# Replacements in a minibinder against a DUF6907 protein

The target was a DUF6907 domain-containing protein from Streptomyces.

Target sequence: MGRTVPAHVNSADEPIPFFLTPRSEALAAPAIPAPRSEAAGRMVQARIGGALVTIPCPTWCVVDHVEDDAAFIQDVSHHSLPISLPAPTFGGGQEQTEEILTADVSQWPFSSGPTATPFVSLDASGDSLCAELAPEALEAFADQLEAHADKLRQLARLAAVARTAGGAR

Starting 68-residue binder: SRLRAIFKKLRRYVENYDYYIRRGRRRLRFRVRPLLKRARRVLQEERPSDNAELWARYREFRRFYRRV

Predicted complex (target, then binder):
Amino acid sequence: MGRTVPAHVNSADEPIPFFLTPRSEALAAPAIPAPRSEAAGRMVQARIGGALVTIPCPTWCVVDHVEDDAAFIQDVSHHSLPISLPAPTFGGGQEQTEEILTADVSQWPFSSGPTATPFVSLDASGDSLCAELAPEALEAFADQLEAHADKLRQLARLAAVARTAGGAR
Amino acid sequence: SRLRAIFKKLRRYVENYDYYIRRGRRRLRFRVRPLLKRARRVLQEERPSDNAELWARYREFRRFYRRV
Repeated sequence: MGRTVPAHVNSADEPIPFFLTPRSEALAAPAIPAPRSEAAGRMVQARIGGALVTIPCPTWCVVDHVEDDAAFIQDVSHHSLPISLPAPTFGGGQEQTEEILTADVSQWPFSSGPTATPFVSLDASGDSLCAELAPEALEAFADQLEAHADKLRQLARLAAVARTAGGAR
Repeated sequence: SRLRAIFKKLRRYVENYDYYIRRGRRRLRFRVRPLLKRARRVLQEERPSDNAELWARYREFRRFYRRV
């Protein structure tokens, strides 16, 4: 599983059930949809400004558009199940984890501009602004993450050497 | 306004945090995150005249999300 790491820090990779209840048939789709952005979706009910209407919804979207209840049509959005990486951090005097690199496929179908086409929303951390990435930009970032992982291994080896060289204080 | 509607929904999660967190941290994050993305988009598109105060309020909701 080198391509996608589930967000859980436990030994089992399982998503937590949604409070938003997606249509059960739509949840048969994988957590990260295959890149077939124009694959036939389905027509679903949405509540927009209090009125029930029917909108197209791609197979990778897990949003319950009735419960989401967007106030305006241009605020309707589609989202896949997000993925995250558990990262070590320190808080309250002990080691903890924080979910970083949270990403999902997103779309604002009724907006103008490039986000009317599906894109990737990426959070570097909980405090960062969401980046809006084309698929190619996400692939390039994934290459950078691989290179950075090699650098982390080099730092671990350097630290191990430094410990044995007697810099214990 | 679009932003007021979004902030009203976000405020509901903040004010009822104990109710929502008991039902699942990841579920709460899944519901809050899209609202934050929507709010950021509206702020960037509309550039409201009260821009600094609205961005500050958005950042407060981001800090809430980080603690979830």

None of these binders was made or assayed; all structures and binding effects are computed predictions.

## 1. R31K and R38K

Two replacements were made in binder helix 2, R31K and R38K, and the predicted outcome was essentially no change. Lys31 kept the salt bridge to target Glu67. Lys38 still engaged target Asp68 and Asp75, trading a hydrogen bond with Ser77 for packing on Trp108. Conserving positive charge apparently sufficed beside these acidic residues. The starting design remained the baseline.

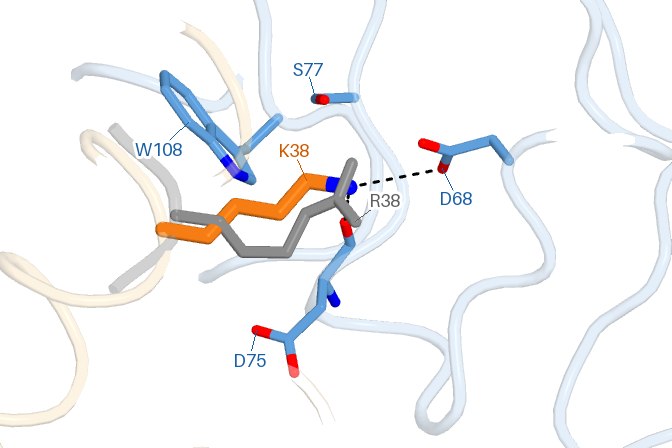
R38K beside target Asp68, Asp75, Ser77 and Trp108, with the old side chain gray, the new one orange and target residues blue. These views use one predicted model apiece and draw its polar contacts as dashes; the text counts only contacts that most of the models share.

## 2. Q44R

With Q44R in helix 2, predicted binding was about level with the baseline. Binder Gln44 had no steady target contact, whereas arginine formed a salt bridge with target Glu132. An exposed ion pair may barely repay the cost of shedding water, which could explain the flat result. The replacement was set aside.

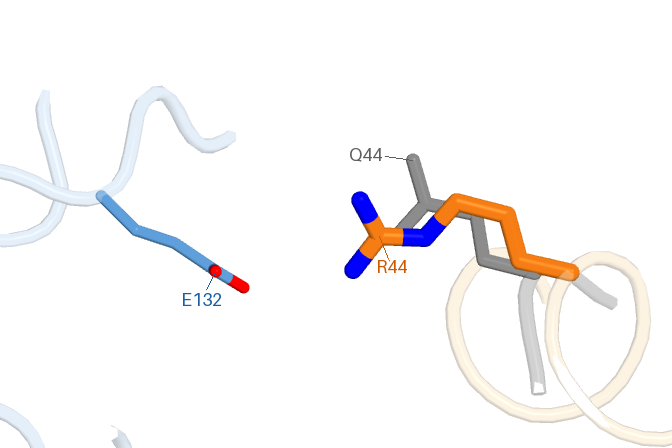
Q44R with target Glu132.

## 3. R26K

The binder with R26K was predicted to match the baseline. Its Arg26, in helix 2, had only grazed target Glu99, and lysine found no lasting partner. Although the pose shifted, little seemed to depend on that marginal contact. The baseline stood.

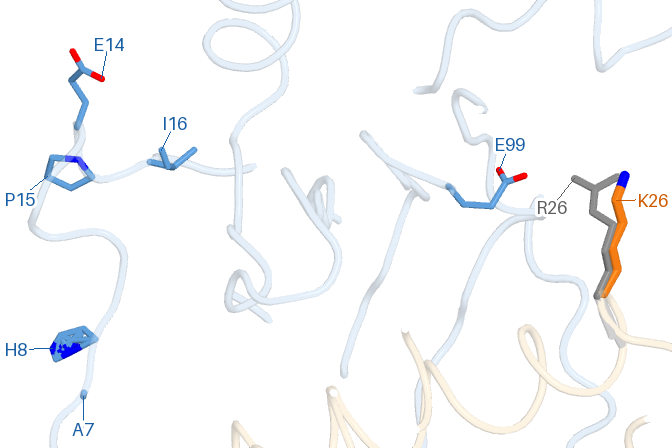
R26K near target Glu14, Pro15, Ile16 and Glu99.

## 4. R31N

When R31N was introduced, predicted binding improved greatly. Binder position 31 gave up its salt bridge to target Glu67. Asparagine instead packed against the target loop at Phe18, Phe19 and Leu20, hydrogen-bonding to the backbone of the latter two. The pose shifted, and binder Tyr20 gained packing on target Ile16 and Phe18 and a hydrogen bond to the Ile16 backbone, while binder Phe30 left target Val62.

A short, neutral amide probably let this hydrophobic loop settle against the binder while satisfying its backbone, something long, charged arginine or lysine would do poorly. This mutant became the baseline.

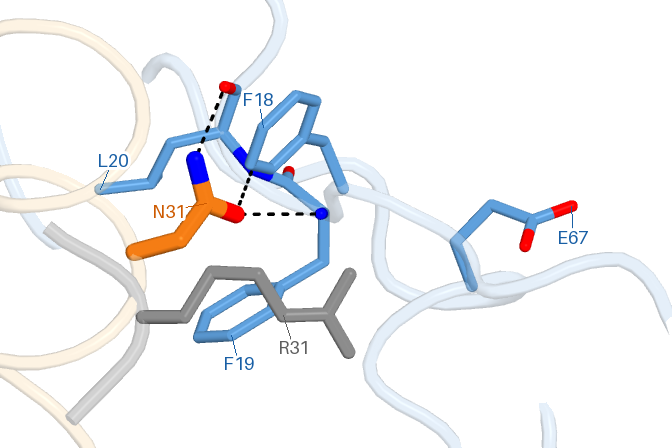
R31N with target Phe18, Phe19, Leu20 and Glu67.

## 5. Y20S and F64Q

In the model, Y20S with F64Q severely impaired target recognition, leaving no reliable pose. Serine at binder position 20, in helix 1, lacked the ring that had covered target Ile16 and Phe18. Binder Phe64, in helix 3, had no steady target contact but might have supported the fold. Either loss could have been responsible, and neither replacement was kept.

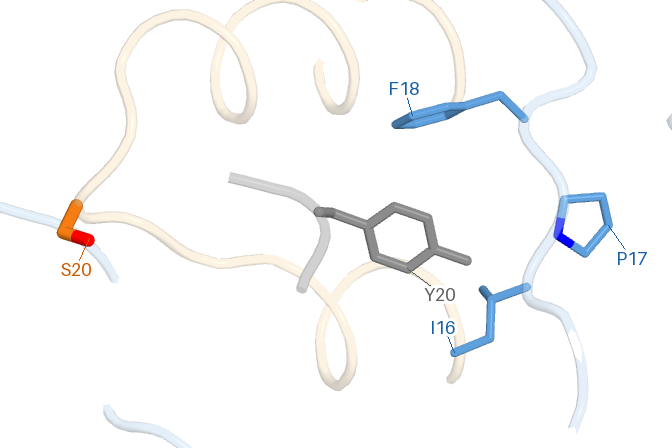
Y20S, overlaid on the baseline pose, with target Ile16, Pro17 and Phe18.

## 6. P34V and Y58F

P34V and Y58F were evaluated together, and the verdict was a predicted gain. Binder Val34 packed on target Phe19 and His79, as proline had, and position 58 in helix 3 still only brushed target Leu129. Binder Phe30 gained packing on target Phe19, Val62 and Val63, although binder Asn31 lost its packing on target Leu20 and binder Arg33 lost hydrogen bonds to target Thr102 and Ser121.

Removing a proline from helix 2 may have helped seat Phe30, but the replacements were not tested separately. Both entered the baseline.

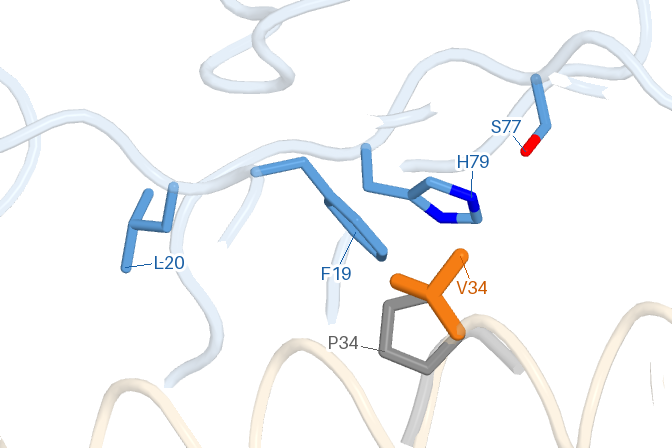
P34V with target Phe19, Leu20, Ser77 and His79.

## 7. R41H and R62K

The next mutant carried R41H and R62K, and the predicted outcome was a decline. Binder His41, in helix 2, retained arginine's contacts with target Trp108 and Thr115. Lys62, in helix 3, moved from target Leu129 to Asp127. Elsewhere some packing was gained, but binder Phe30 lost target Val63 and binder Lys37 lost target Ser121. These contacts did not clearly explain the decline. The baseline was unchanged.

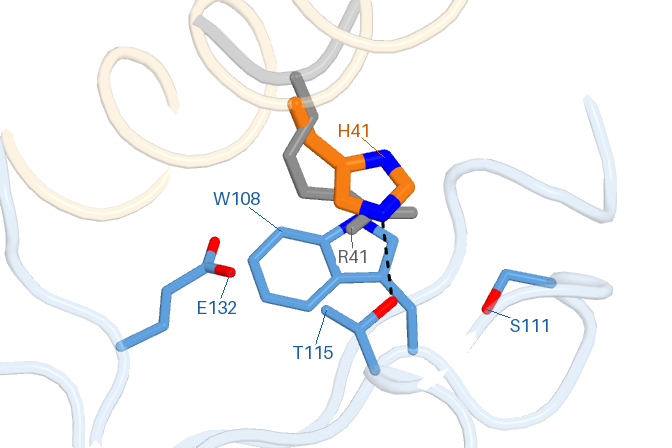
R41H with target Trp108, Ser111, Thr115 and Glu132.

## 8. E15T, N31M and R38E

Relative to the baseline, the mutant with E15T, N31M and R38E was predicted to bind far worse, and its placement was uncertain. Binder Arg38 had paired with target Asp68 and hydrogen-bonded to Ser77 and the Asp75 backbone, so glutamate there would probably be repelled. Methionine at 31 lacked the amide that had bonded to the target Phe19 backbone. Binder Glu15 had scarcely reached target Ala12. The first two losses were plausible causes, though neither was isolated, and the mutant was dropped.

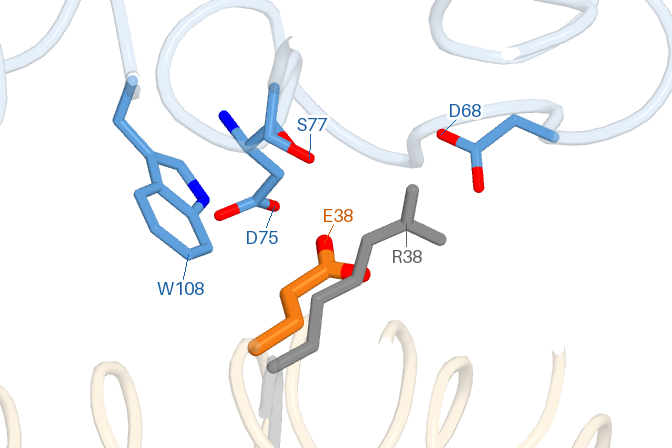
R38E with target Asp68, Asp75, Ser77 and Trp108.

## 9. I6T

The binder with I6T, in helix 1, was expected to bind about as well as the baseline. Neither side chain steadily touched the target. Binder Lys9 gained a salt bridge to target Asp69, while binder Arg38 lost target Ser77 and Trp108, changes that may have offset each other. Ile6 was retained.

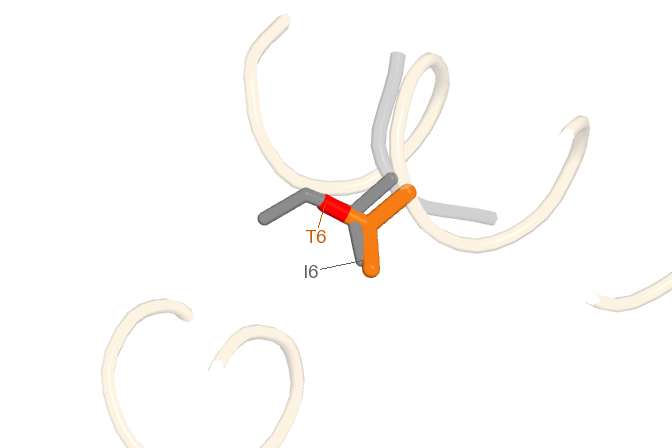
I6T, with no target residue close enough to be drawn.

## 10. R2E, R27L and F30Y

When R2E, R27L and F30Y were introduced, predicted binding fell sharply and no dependable pose emerged. The replacements at binder positions 2 and 27 removed the charges that had paired with target Asp75 and Glu25, and Glu2 would probably repel Asp75. Tyr30 added a hydroxyl to a ring that had nestled among target Phe19, Leu20, Val62, Val63, His79 and Pro82, a mostly nonpolar site likely to resist it. The individual effects could not be separated, and none of the replacements was kept.

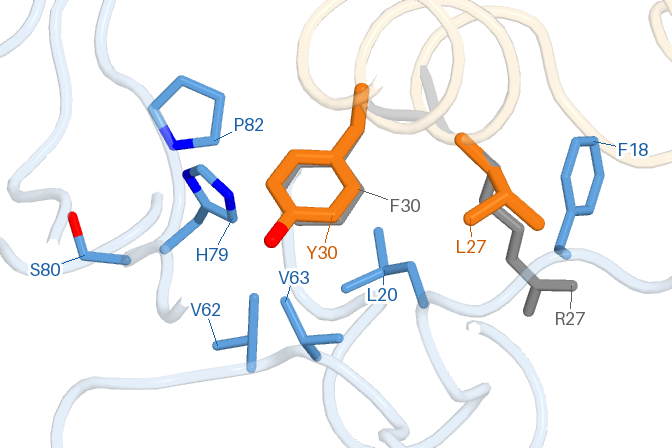
F30Y and R27L, overlaid on the baseline pose, with target Phe18, Leu20, Val62, Val63, His79 and Pro82.

## 11. R12M and R23A

According to the model, R12M with R23A left recognition roughly intact. In binder helix 1, Arg12 had rested on target Ser11 and Ile16, and Arg23 had skimmed Phe18. Neither new side chain held a contact, and in the shifted pose binder Arg27 and Phe30 left target Phe18 and Phe19, respectively. These contacts seemed dispensable here. The baseline stayed in place.

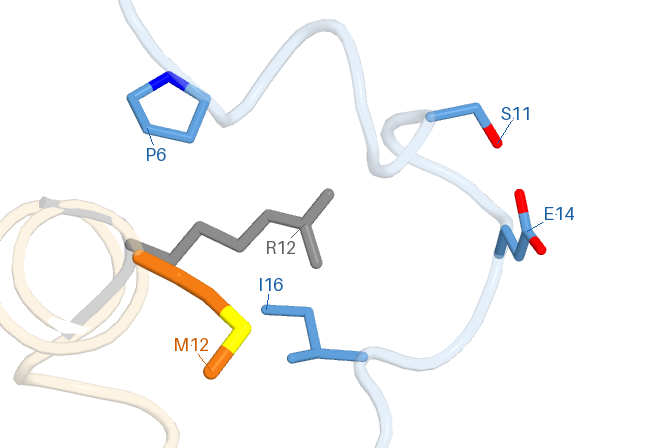
R12M near target Pro6, Ser11, Glu14 and Ile16.

## 12. L28I, R33Y and F58M

L28I, R33Y and F58M were assessed together, giving a predicted loss. Binder Tyr33 packed on target Pro82, Thr102 and Asp104 and hydrogen-bonded to Asp104, but could not reproduce arginine's salt bridges to Asp104 and Asp123. Binder Ile28 lost target Phe18, and Met58 lost a faint contact with target Leu129. The pose shifted, and binder Arg40 picked up target Asp123. Removing a positive charge from these acidic strands was a likely contributor, though not isolated. The mutant was discarded.

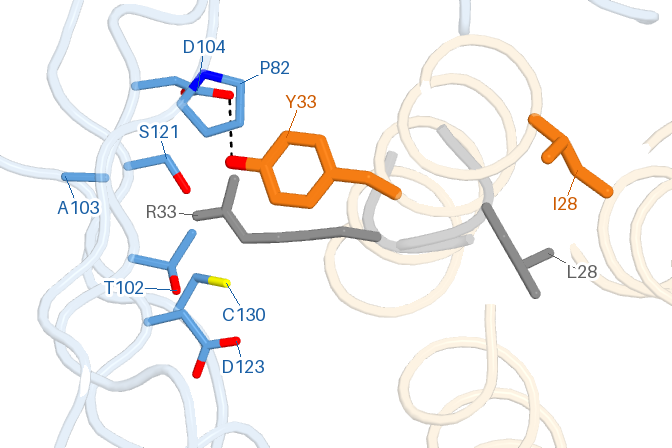
R33Y and L28I with target Pro82, Thr102, Asp104 and Asp123.

## 13. E15W, F30L and R62E

E15W, F30L and R62E were made together, and the predicted outcome was a steep decline. Binder Leu30 reached only Val62 and Pro82 of the target pocket that phenylalanine had filled. Binder Glu62 placed a negative charge beside target Asp127, and Trp15 found no steady partner. The pose shifted, and binder Arg2 lost packing on target Gln74 and Asp75. An underfilled pocket and charge repulsion probably both contributed. The baseline was retained.

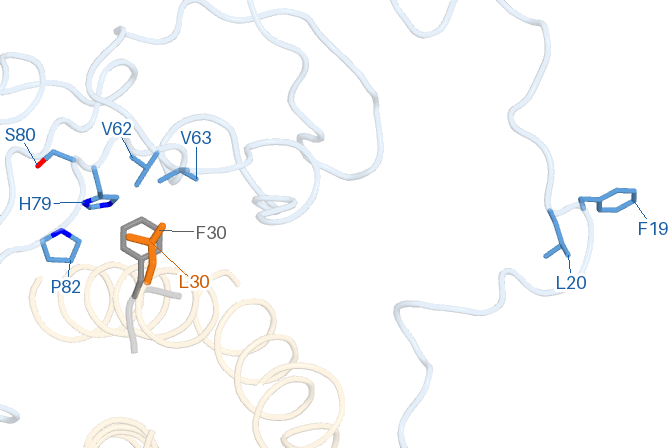
F30L with target Phe19, Leu20, Val62, Val63, His79 and Pro82.

## 14. R27A, Q44R and S49L

With R27A, Q44R and S49L, the mutant was predicted to bind better than the baseline. Binder Ala27 still packed on target Phe18 but gave up the salt bridge to Glu25. Binder Arg44 paired with target Glu132, while loop position 49 remained without steady contact. Binder Tyr13 gained a hydrogen bond to the target Pro17 backbone.

Small alanine may have given that target loop more room. Q44R alone had been neutral in the starting design, and no single replacement could be credited here. All three were carried forward.

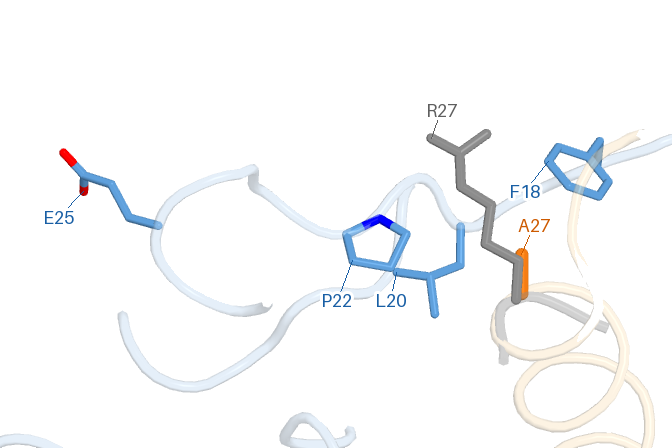
R27A with target Phe18, Leu20, Pro22 and Glu25.

## 15. R40G, R41H and R62K

The binder with R40G, R41H and R62K was predicted to underperform the baseline. Its Gly40 lost arginine's packing and backbone hydrogen bond at target Cys130 and may have loosened helix 2. His41 kept target Trp108 and Thr115 but lost Ser111. Lys62 gained a salt bridge to target Asp123 and backbone hydrogen bonds to Gly126 and Ser128, which apparently did not compensate. Binder Tyr13 also lost its bond to target Pro17. The replacements were not adopted.

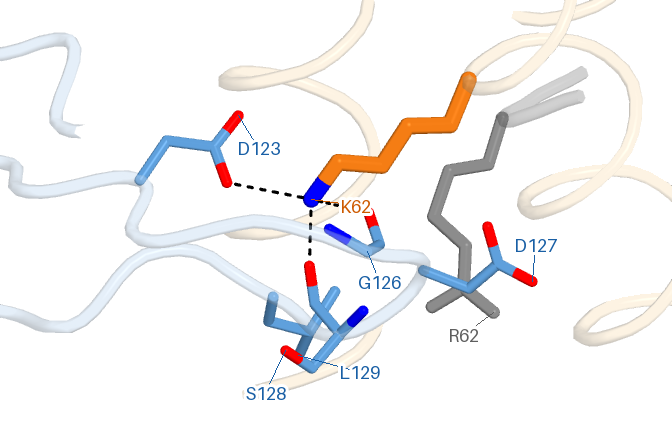
R62K with target Asp123, Gly126, Asp127, Ser128 and Leu129.

## 16. R29K and R41H

When R29K and R41H were introduced, predicted binding weakened. Binder Lys29 only just reached target Glu99, with which arginine had formed a salt bridge. His41 again lacked the hydrogen bond to target Ser111, and binder Tyr13 lost target Pro17. Every His41 mutant had fared worse, suggesting that arginine's reach or charge mattered, although R41H was never tested alone. The baseline stood.

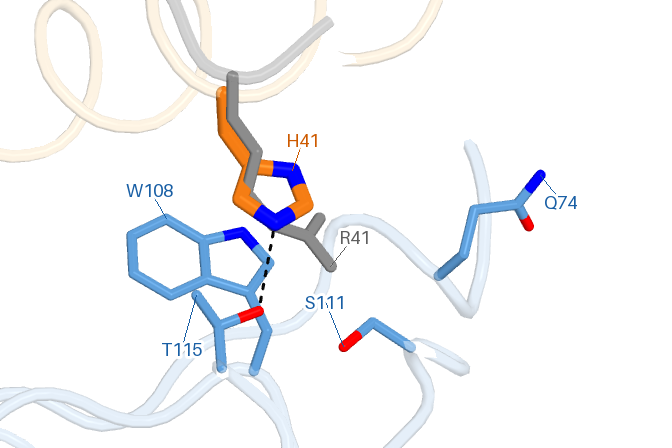
R41H with target Gln74, Trp108, Ser111 and Thr115.

## The final design

Mutant 14 was the best overall, with a confidently modelled interface and far better predicted binding than the start. It carried R27A, R31N, P34V, Q44R, S49L and Y58F.

Final sequence: SRLRAIFKKLRRYVENYDYYIRRGRRALRFNVRVLLKRARRVLREERPLDNAELWARFREFRRFYRRV

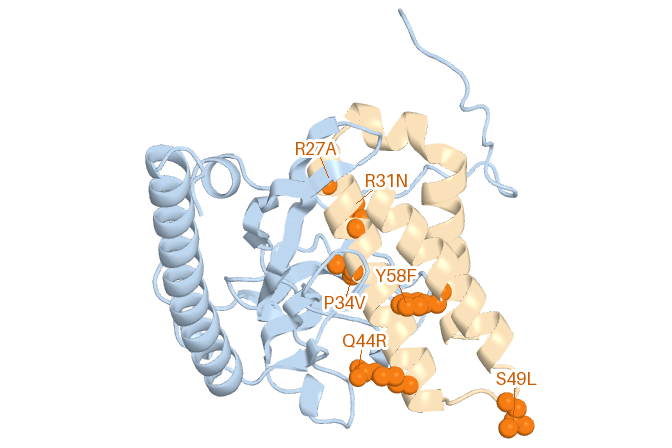
The final complex, with the target pale blue, the binder pale orange and side chains that differ from the start as orange spheres.

## What the predictions favored

The predictions favored a hydrophobic center on binder helix 2, with Phe30 against target Leu20, Val62, Val63, His79 and Pro82, and Val34 on target Phe19 and His79. The target loop from Ile16 to Phe19 was best met by binder Tyr20 and compact side chains at 27 and 31. Asn31 gave the only isolated gain, although in the final model it retained just its packing on target Phe19.

Around this center, the predictions favored positive charge. Binder Arg2 paired with target Asp75, Arg29 with Glu99, Arg33 with Asp104 and Asp123, Lys37 with Asp104, Arg38 with Asp68, and Arg66 with Asp127. Binder Arg40, Arg41 and Arg62 added packing and hydrogen bonds at target Cys130, the Trp108 region and Asp127, respectively. Lysine was tolerated at 38, and binder positions 6, 12, 23 and 26 tolerated the replacements tried.

The predictions argued against glutamate at binder positions 2, 38 and 62, leucine or tyrosine at 30, serine at 20, methionine at 31, tyrosine at 33, glycine at 40 and histidine at 41. Each appeared only alongside other replacements, so these cautions remained inferences.